# Designing a minibinder for DNA polymerase III subunit chi

The site considered here, on DNA polymerase III subunit chi from Methylophilus, mixes oily side chains with charged groups and exposed loop backbone. A binder, here one of 64 residues, must cover nonpolar surface while compensating polar groups for the water they lose. All structures and outcomes below are computed predictions, plausible but never measured.

Target sequence: MTKIRFYTDVTDQVALIQHLVSQALSRQRQVTIYVPDRERALQLSEGLWLQFADSFFPNALADAEHAALAQVQLAWQPEQIRQDDLLFNCQATLPKFFSRFRHLFELIGTEEQEKVAGRQRWTFYRERGYEIQHMSKQ

Starting binder: MAKSYDDLSPEDKEFAIEVYKKAYKTEKAYKAQLKVQKEAKEKGLSLVEFIYALHDALEELENQ

Predicted starting complex, target first:
């Protein structure tokens, strides 16, 4: 059964993702990052490769021919999902395929609309008996 | 000495972006990147050393 973690009040989503990816890769885990669209996926892909000291995290956009080789995959459509390990949800919508994954990380920003949508997803998971951990950001 | 992309000269930043684009263009280029990245971490290469090593590997691949 999928284990769910909520990270709330996230002010720097990219920094949190980099931290979580670094931990996942050190444990040889696979990561799917679910983002709103291809443009956002590309920006994140470049950031994971370029922007962080010691990062150079090999990753792939889900529509690339080599996507299946990447331990970290960036997707924006449900049809692109290939993995079943760690899912980072960066969309405001419920990832209906989430139960296929061992772990779901919900990344909730600071905007009111994000908080409202995040609370709706929290309620949905709780009503269906999923175990949820709350990881409040300081 | 550059420890991250933001510390690079403007010229090295532009070069890093071009190397990134090449590394993600084809399956063969991506596989070469994975090999070079693993070796770079094992040897403790700096960012600039990694970028040039990757560039060299991609150039060799194009000449096959």
């Amino acid at each position: 059964m999928t284990k769910i973690r909520f990270y709330t009040d996230v002010t720097d989503q990219v920094a949190l993702i980099q931290h979580l990816v670094s931990q996942a890769l050190s444990r040889q885990r696979q990561v799917t990052i679910y983002v709103p669209d291809r443009e956002r996926a590309l920006q994140l892909s470049e950031g994971l490769w370029l922007q962080f000291a010691d990062s150079f995290f090999p990753n792939a956009l889900a529509d690339a021919e080599h996507a299946a080789l990447a331990q970290v995959q960036l997707a924006w459509q449900p049809e692109q999902i290939r993995q079943d390990d760690l899912l980072f949800n960066c969309q405001a919508t419920l990832p209906k395929f989430f139960s296929r994954f061992r772990h779901l990380f919900e990344l909730i920003g600071t905007e009111e609309q994000e908080k409202v949508a995040g609370r709706q997803r929290w309620t949905f998971y709780r009503e269906r008996g999923y175990e949820i951990q709350h990881m409040s950001k300081q | 000495m550059a420890k991250s992309y933001d510390d690079l000269s403007p010229e090295d930043k532009e070069f890093a972006i071009e190397v990134y684009k090449k590394a993600y263009k084809t399956e063969k280029a991506y596989k070469a990147q994975l090999k070079v990245q693993k070796e770079a971490k094992e040897k403790g290469l700096s960012l600039v050393e990694f970028i040039y090593a990757l560039h060299d590997a991609l150039e060799e691949l194009e000449n096959q």

Each mutant is compared with the parent, the best design so far. Target residues are always marked as such; all others are the binder's.

1. The starting parent has no reliable placement on the target, so its contacts are unknown. How do Y30->Q and L34->V in helix 2, with L47->Y and L54->F in helix 3, affect binding? Predicted binding suffers. The mutant cannot be placed either, so contacts offer no explanation.

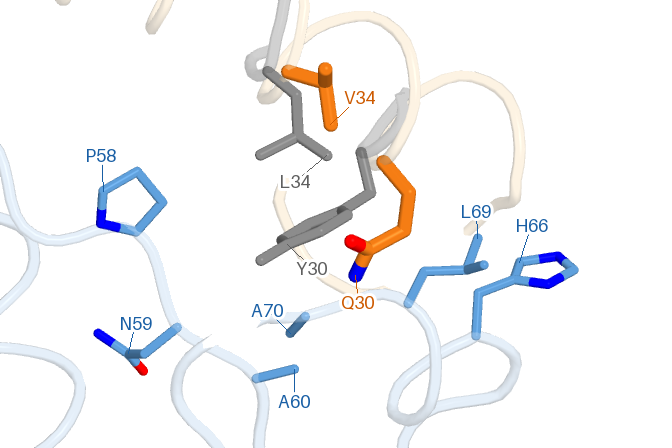
Y30->Q and L34->V near target P58, H66 and L69, with old side chains gray, new ones orange and target residues blue. Here and below, any dashes link polar atoms that lie close in one sampled model; the discussion ignores those that don't recur across predictions.

2. Do D6->E, Y20->N, Q33->V and F50->E, spread over a loop and all three helices, leave affinity intact? No, predicted affinity drops, and the binding position remains uncertain. Replacing two aromatic rings with polar groups may cost nonpolar packing.

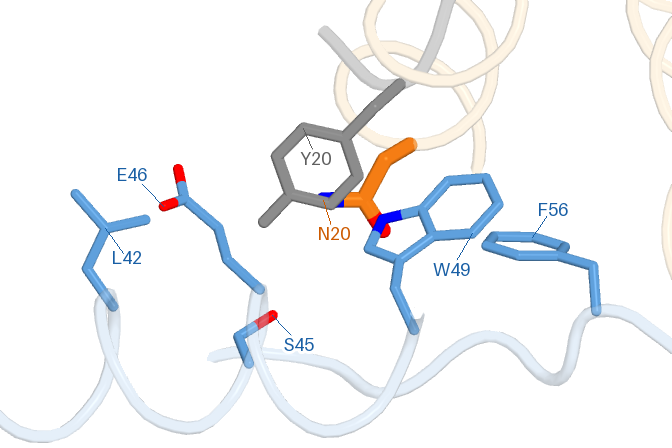
Y20->N near target L42, S45, E46 and W49.

3. If loop mutation D6->A and helical mutations K31->R, Q33->M and F50->L were the only differences, would binding stay the same? Yes, roughly, according to the prediction. No dependable interface emerges, and the starting design remains the parent.

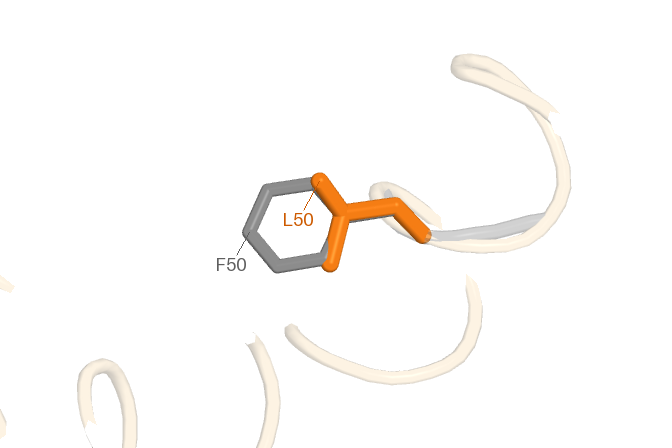
F50->L, with the old binder overlaid on the new pose and no target residue close enough to draw.

4. Could Y24->Q in helix 1, with Q33->N and Q37->Y in helix 2, give a tighter hold? Yes, the predicted hold tightens, and this mutant becomes the parent. It has a defined interface: Q24 hydrogen-bonds to the backbone of target N59, N33 rests against target P58, and Y37 covers target F56, F57 and P58. A ring plausibly suits this aromatic and proline patch, but no single mutation can take the credit.

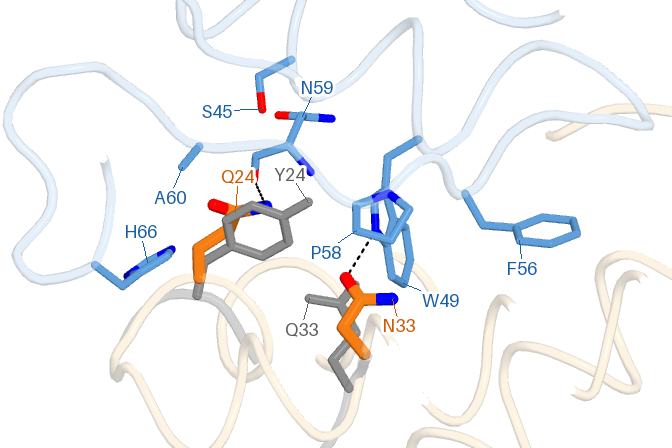
Y24->Q and Q33->N near target W49, P58 and N59.

5. In helix 2, Y30 contacts target P58, H66 and A70, N33 meets target P58, and A40 meets target F56. What follows from Y30->V, N33->L and A40->E? Predicted binding is greatly reduced, and the placement becomes uncertain. Losing a ring, losing an amide and putting charge beside target F56 could each contribute.

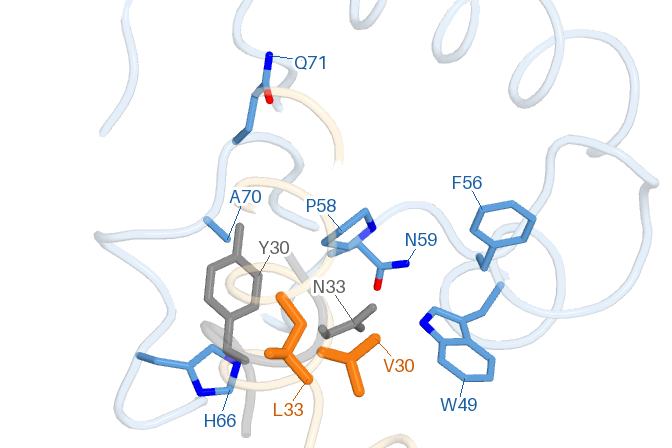
Y30->V and N33->L, overlaid on the parent's pose, near target W49, P58 and H66.

6. Loop residue K3 shares a backbone hydrogen bond with target A53. In helix 2, E27 touches target H66 and L69 near the like-charged target E65, Y37 covers target F56 to P58, and K41 forms a salt bridge with target D54. Does a mutant with K3->W, E27->H, Y37->V and K41->R bind worse? Yes, far worse in the prediction, with no settled position. Valine probably cannot span the patch that Y37 covers, though the other mutations may matter too.

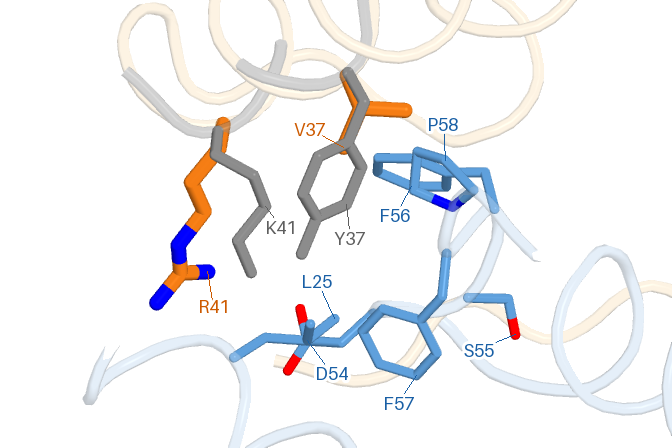
Y37->V and K41->R, overlaid on the parent's pose, near target D54, F56, F57 and P58.

7. Y30 lies against target P58, H66 and A70. What is the effect of Y30->A alone? It is unfavourable: modelled binding suffers and the interface loses definition. A methyl group presumably leaves empty much of the space that the ring fills.

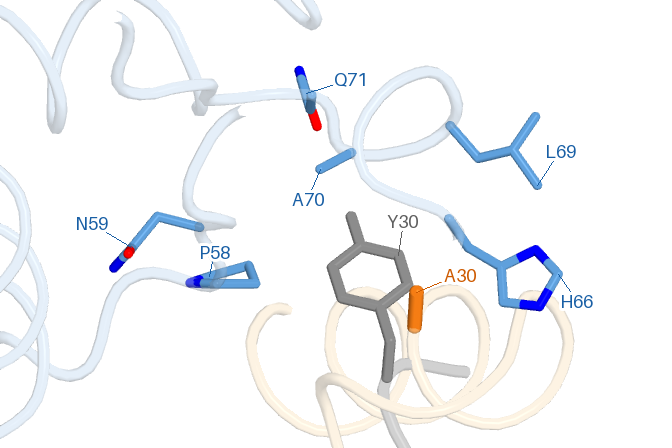
Y30->A near target P58, H66 and A70.

8. Loop residue Y5 touches target L50 and shares a backbone hydrogen bond with it. E27 meets target H66 and L69, while N33 and Y37 meet the loop around target P58. Do Y5->T, E27->R, N33->G and Y37->L preserve affinity? No, predicted affinity falls steeply, leaving no reliable placement. Lost rings and a helix loosened by glycine are possible causes.

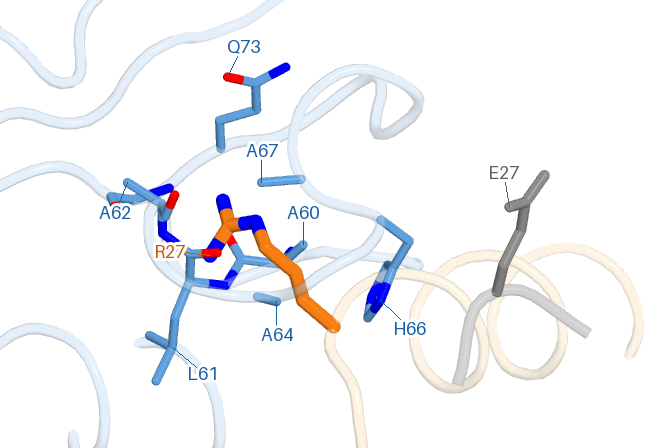
E27->R, overlaid on the parent's pose, near target A62, A64 and H66.

9. T26, in the loop before helix 2, only grazes target H66. With T26->I as the sole difference, would binding stay the same? No, it is predicted to decrease sharply, and the placement becomes doubtful. So faint a contact does not explain this; threonine may help shape the binder's turn.

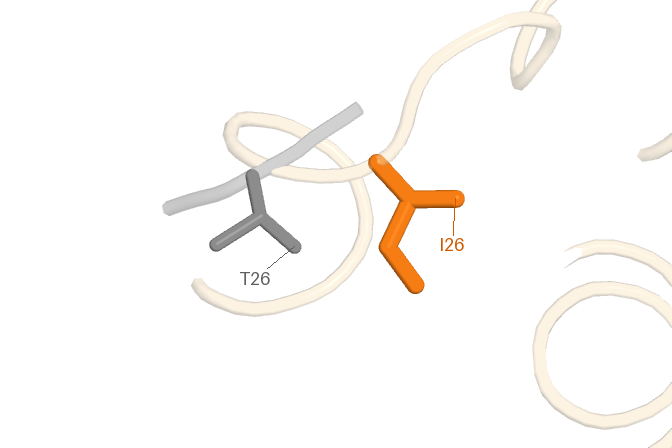
T26->I, with no target residue close enough to draw.

10. Q24 hydrogen-bonds to the backbone of target N59. Could Q24->E tighten the hold? No, the modelled hold is looser, without a clear binding position. Glutamate is similar in shape but charged and unable to donate a hydrogen bond, which probably makes it a poorer partner for that backbone.

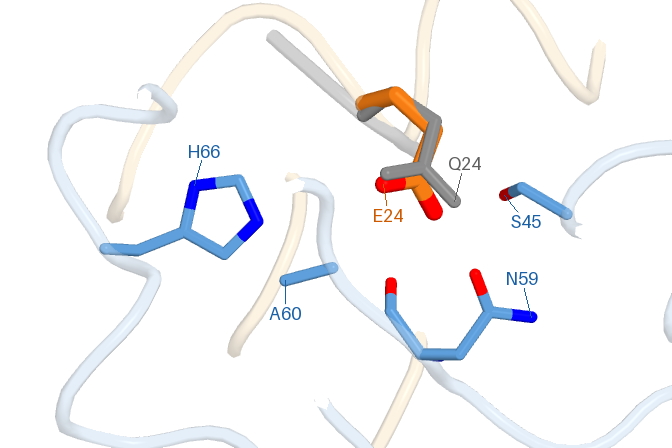
Q24->E near target S45, N59 and H66.

11. Y30->F removes the hydroxyl from the ring touching target P58, H66 and A70. What is the consequence? Predicted binding is enhanced, and the mutation is carried forward. F30 keeps those contacts and adds target N59 and L69, while Q24 now leans on target H66 and K31 on target L69. A wholly nonpolar ring seems to settle better here.

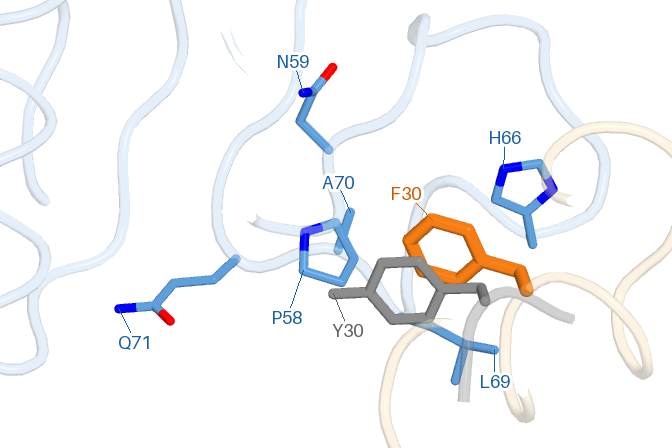
Y30->F near target P58, N59, H66, L69 and A70.

12. F30 sits among target P58, N59, H66, L69 and A70. Is the F30->S mutant worse at binding? Yes, it is predicted to be much worse and has no dependable placement. As with alanine, a small side chain probably cannot replace the ring's packing.

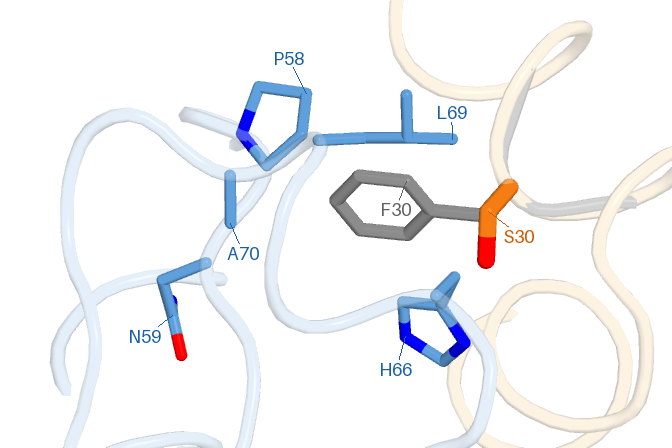
F30->S, overlaid on the parent's pose, near target P58, H66 and L69.

13. N33 hydrogen-bonds to target W49 and touches target P58. How does N33->V affect binding? Computed binding suffers badly, and the interface becomes uncertain. Valine's side chain cannot hydrogen-bond, and its branched shape may fit poorly in this part of helix 2.

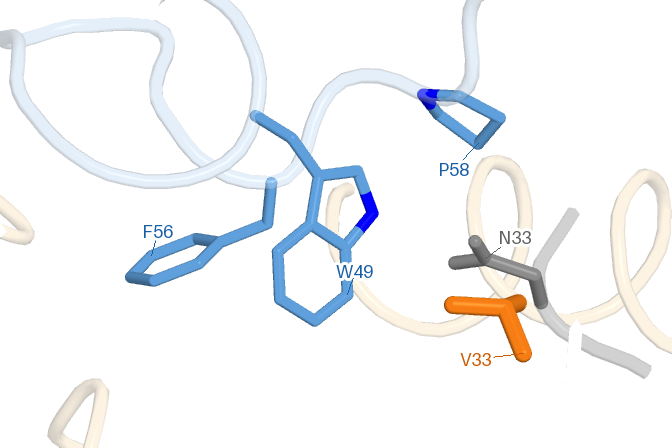
N33->V, overlaid on the parent's pose, near target W49, F56 and P58.

14. I17, in helix 1, just brushes target L50. Does I17->K leave affinity unchanged? No, predicted affinity increases, making this the parent. K17 still hardly reaches target L50, but K41 gains a hydrogen bond to the backbone of target D54 and contact with target F56. Local contacts do not explain the benefit, which may be indirect.

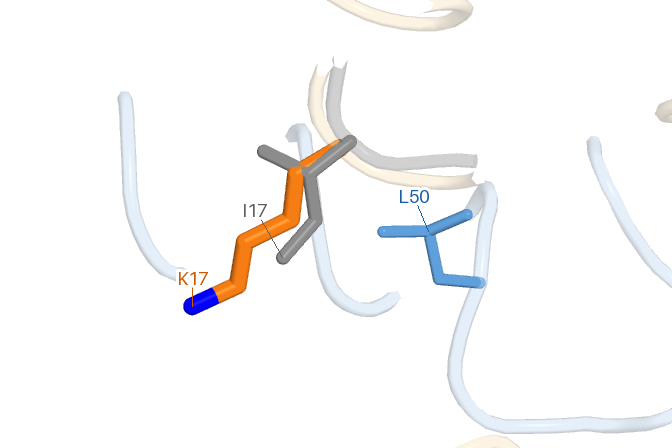
I17->K near target L50.

15. L47, in helix 3, lies against target L50 and F56. If L47->F were the only change, would binding remain the same? Yes, it is expected to stay about level, so the parent stands. F47 keeps both partners. S4 gains contact with target A53 and I51 with target W49, while Y5 loses its backbone bond to target L50 and Q24 its packing against target H66. These shifts may cancel.

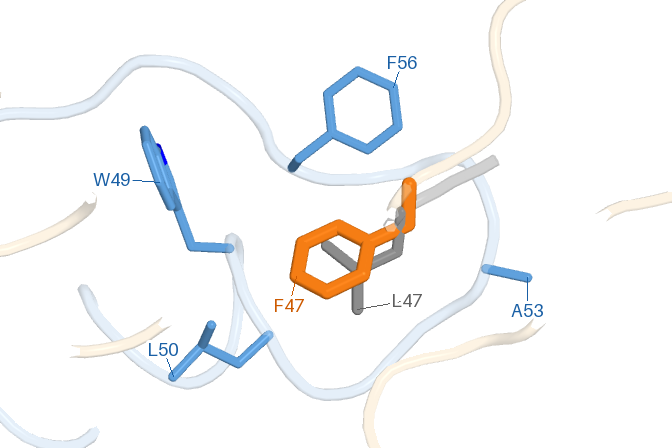
L47->F near target W49, L50 and F56.

16. Loop residue D7 and helical A32 and A57 make no lasting contact with the target. Could D7->E, A32->V and A57->K strengthen the hold? No, the predicted hold stays similar, and they are not kept. The new side chains also stay off the interface, which likely explains the tolerance, although Y5 loses its backbone bond to target L50.

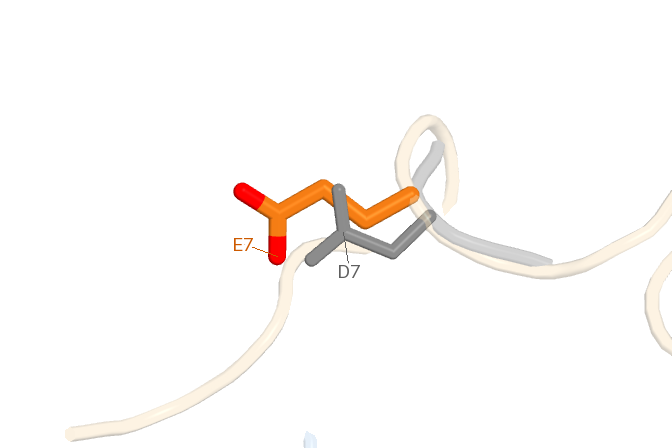
D7->E, with no target residue close enough to draw.

17. K3 shares a backbone bond with target A53, Q24 hydrogen-bonds to target N59 and H66, and N33 now only skims target W49 and P58. What results from K3->I, Q24->Y and N33->Y? Predicted binding is greatly reduced. I3 leaves the target and Y5 loses its backbone bond, yet both new tyrosines press against target W49 and hydrogen-bond to the target's loop backbone. The contacts do not readily explain the loss; perhaps the bulky rings strain the fit.

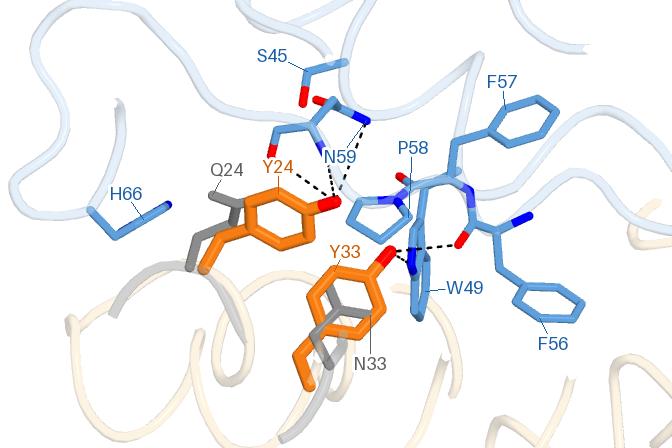
Q24->Y and N33->Y near target W49, F57, P58 and N59.

18. K3 and Y5 bond to the backbone of target A53 and L50 respectively, L47 touches target L50 and F56, and its helix 3 neighbour V48 has no steady partner. Is a mutant with K3->N, Y5->F, L47->F and V48->Q worse at binding? No, it is predicted to be better and becomes the parent. F5 lies against target L50 and Q51, F47 keeps leucine's partners, and N3 and Q48 make no steady contact. Y20 gains a hydrogen bond to the backbone of target E46, and N33 re-engages target W49 and P58, while Q24 loses target H66 and K41 its backbone bond to target D54. Since L47->F alone is neutral, the gain probably involves the other mutations.

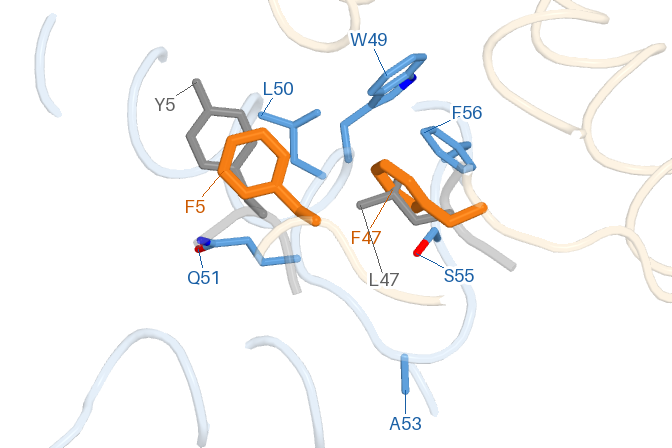
L47->F and Y5->F near target L50, Q51 and F56.

19. T26 still makes only glancing contact with target H66. What effect does T26->L have? Predicted binding suffers severely. L26 touches target H66 just as lightly, and K41 gains contact with target F56, so the interface gives no clear reason. As with isoleucine, a larger, nonpolar residue may disturb the turn.

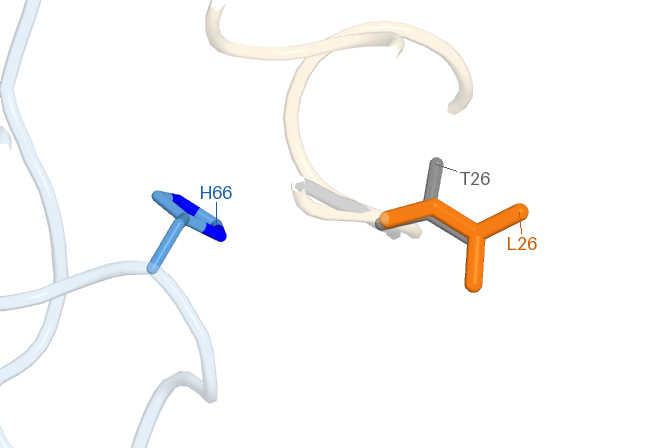
T26->L near target H66.

The best design is mutant 18, predicted to bind far better than the start, with a confidently modelled interface. It carries K3->N, Y5->F, I17->K, Y24->Q, Y30->F, Q33->N, Q37->Y, L47->F and V48->Q.

Final binder: MANSFDDLSPEDKEFAKEVYKKAQKTEKAFKANLKVYKEAKEKGLSFQEFIYALHDALEELENQ

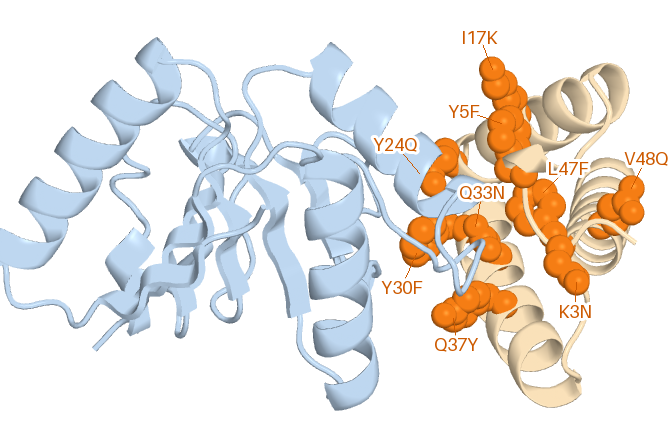
The final complex, with the target pale blue, the binder pale orange and side chains that differ from the start as orange spheres.

For this target, the predictions favour two rings on helix 2: phenylalanine at 30, among target P58, H66, L69 and A70, and tyrosine at 37, across target S55 to P58, though position 37 is never varied alone. Beside them, they favour neutral amides, with Q24 bonding to the backbone of target N59 and N33 to target W49. Threonine at 26 and lysine at 17 are also preferred, despite scant contact.

In the modelled interface, V19, Y20, F47, F50, I51 and L54 together cover target W49, L50 and F56, and leucine serves about as well as phenylalanine at 47. At the edges, F5 meets target L50 and Q51, and K41 pairs with target D54. The predictions argue against small residues at 30, glutamate at 24, valine at 33, tyrosines at both 24 and 33, and bulky aliphatic side chains at 26.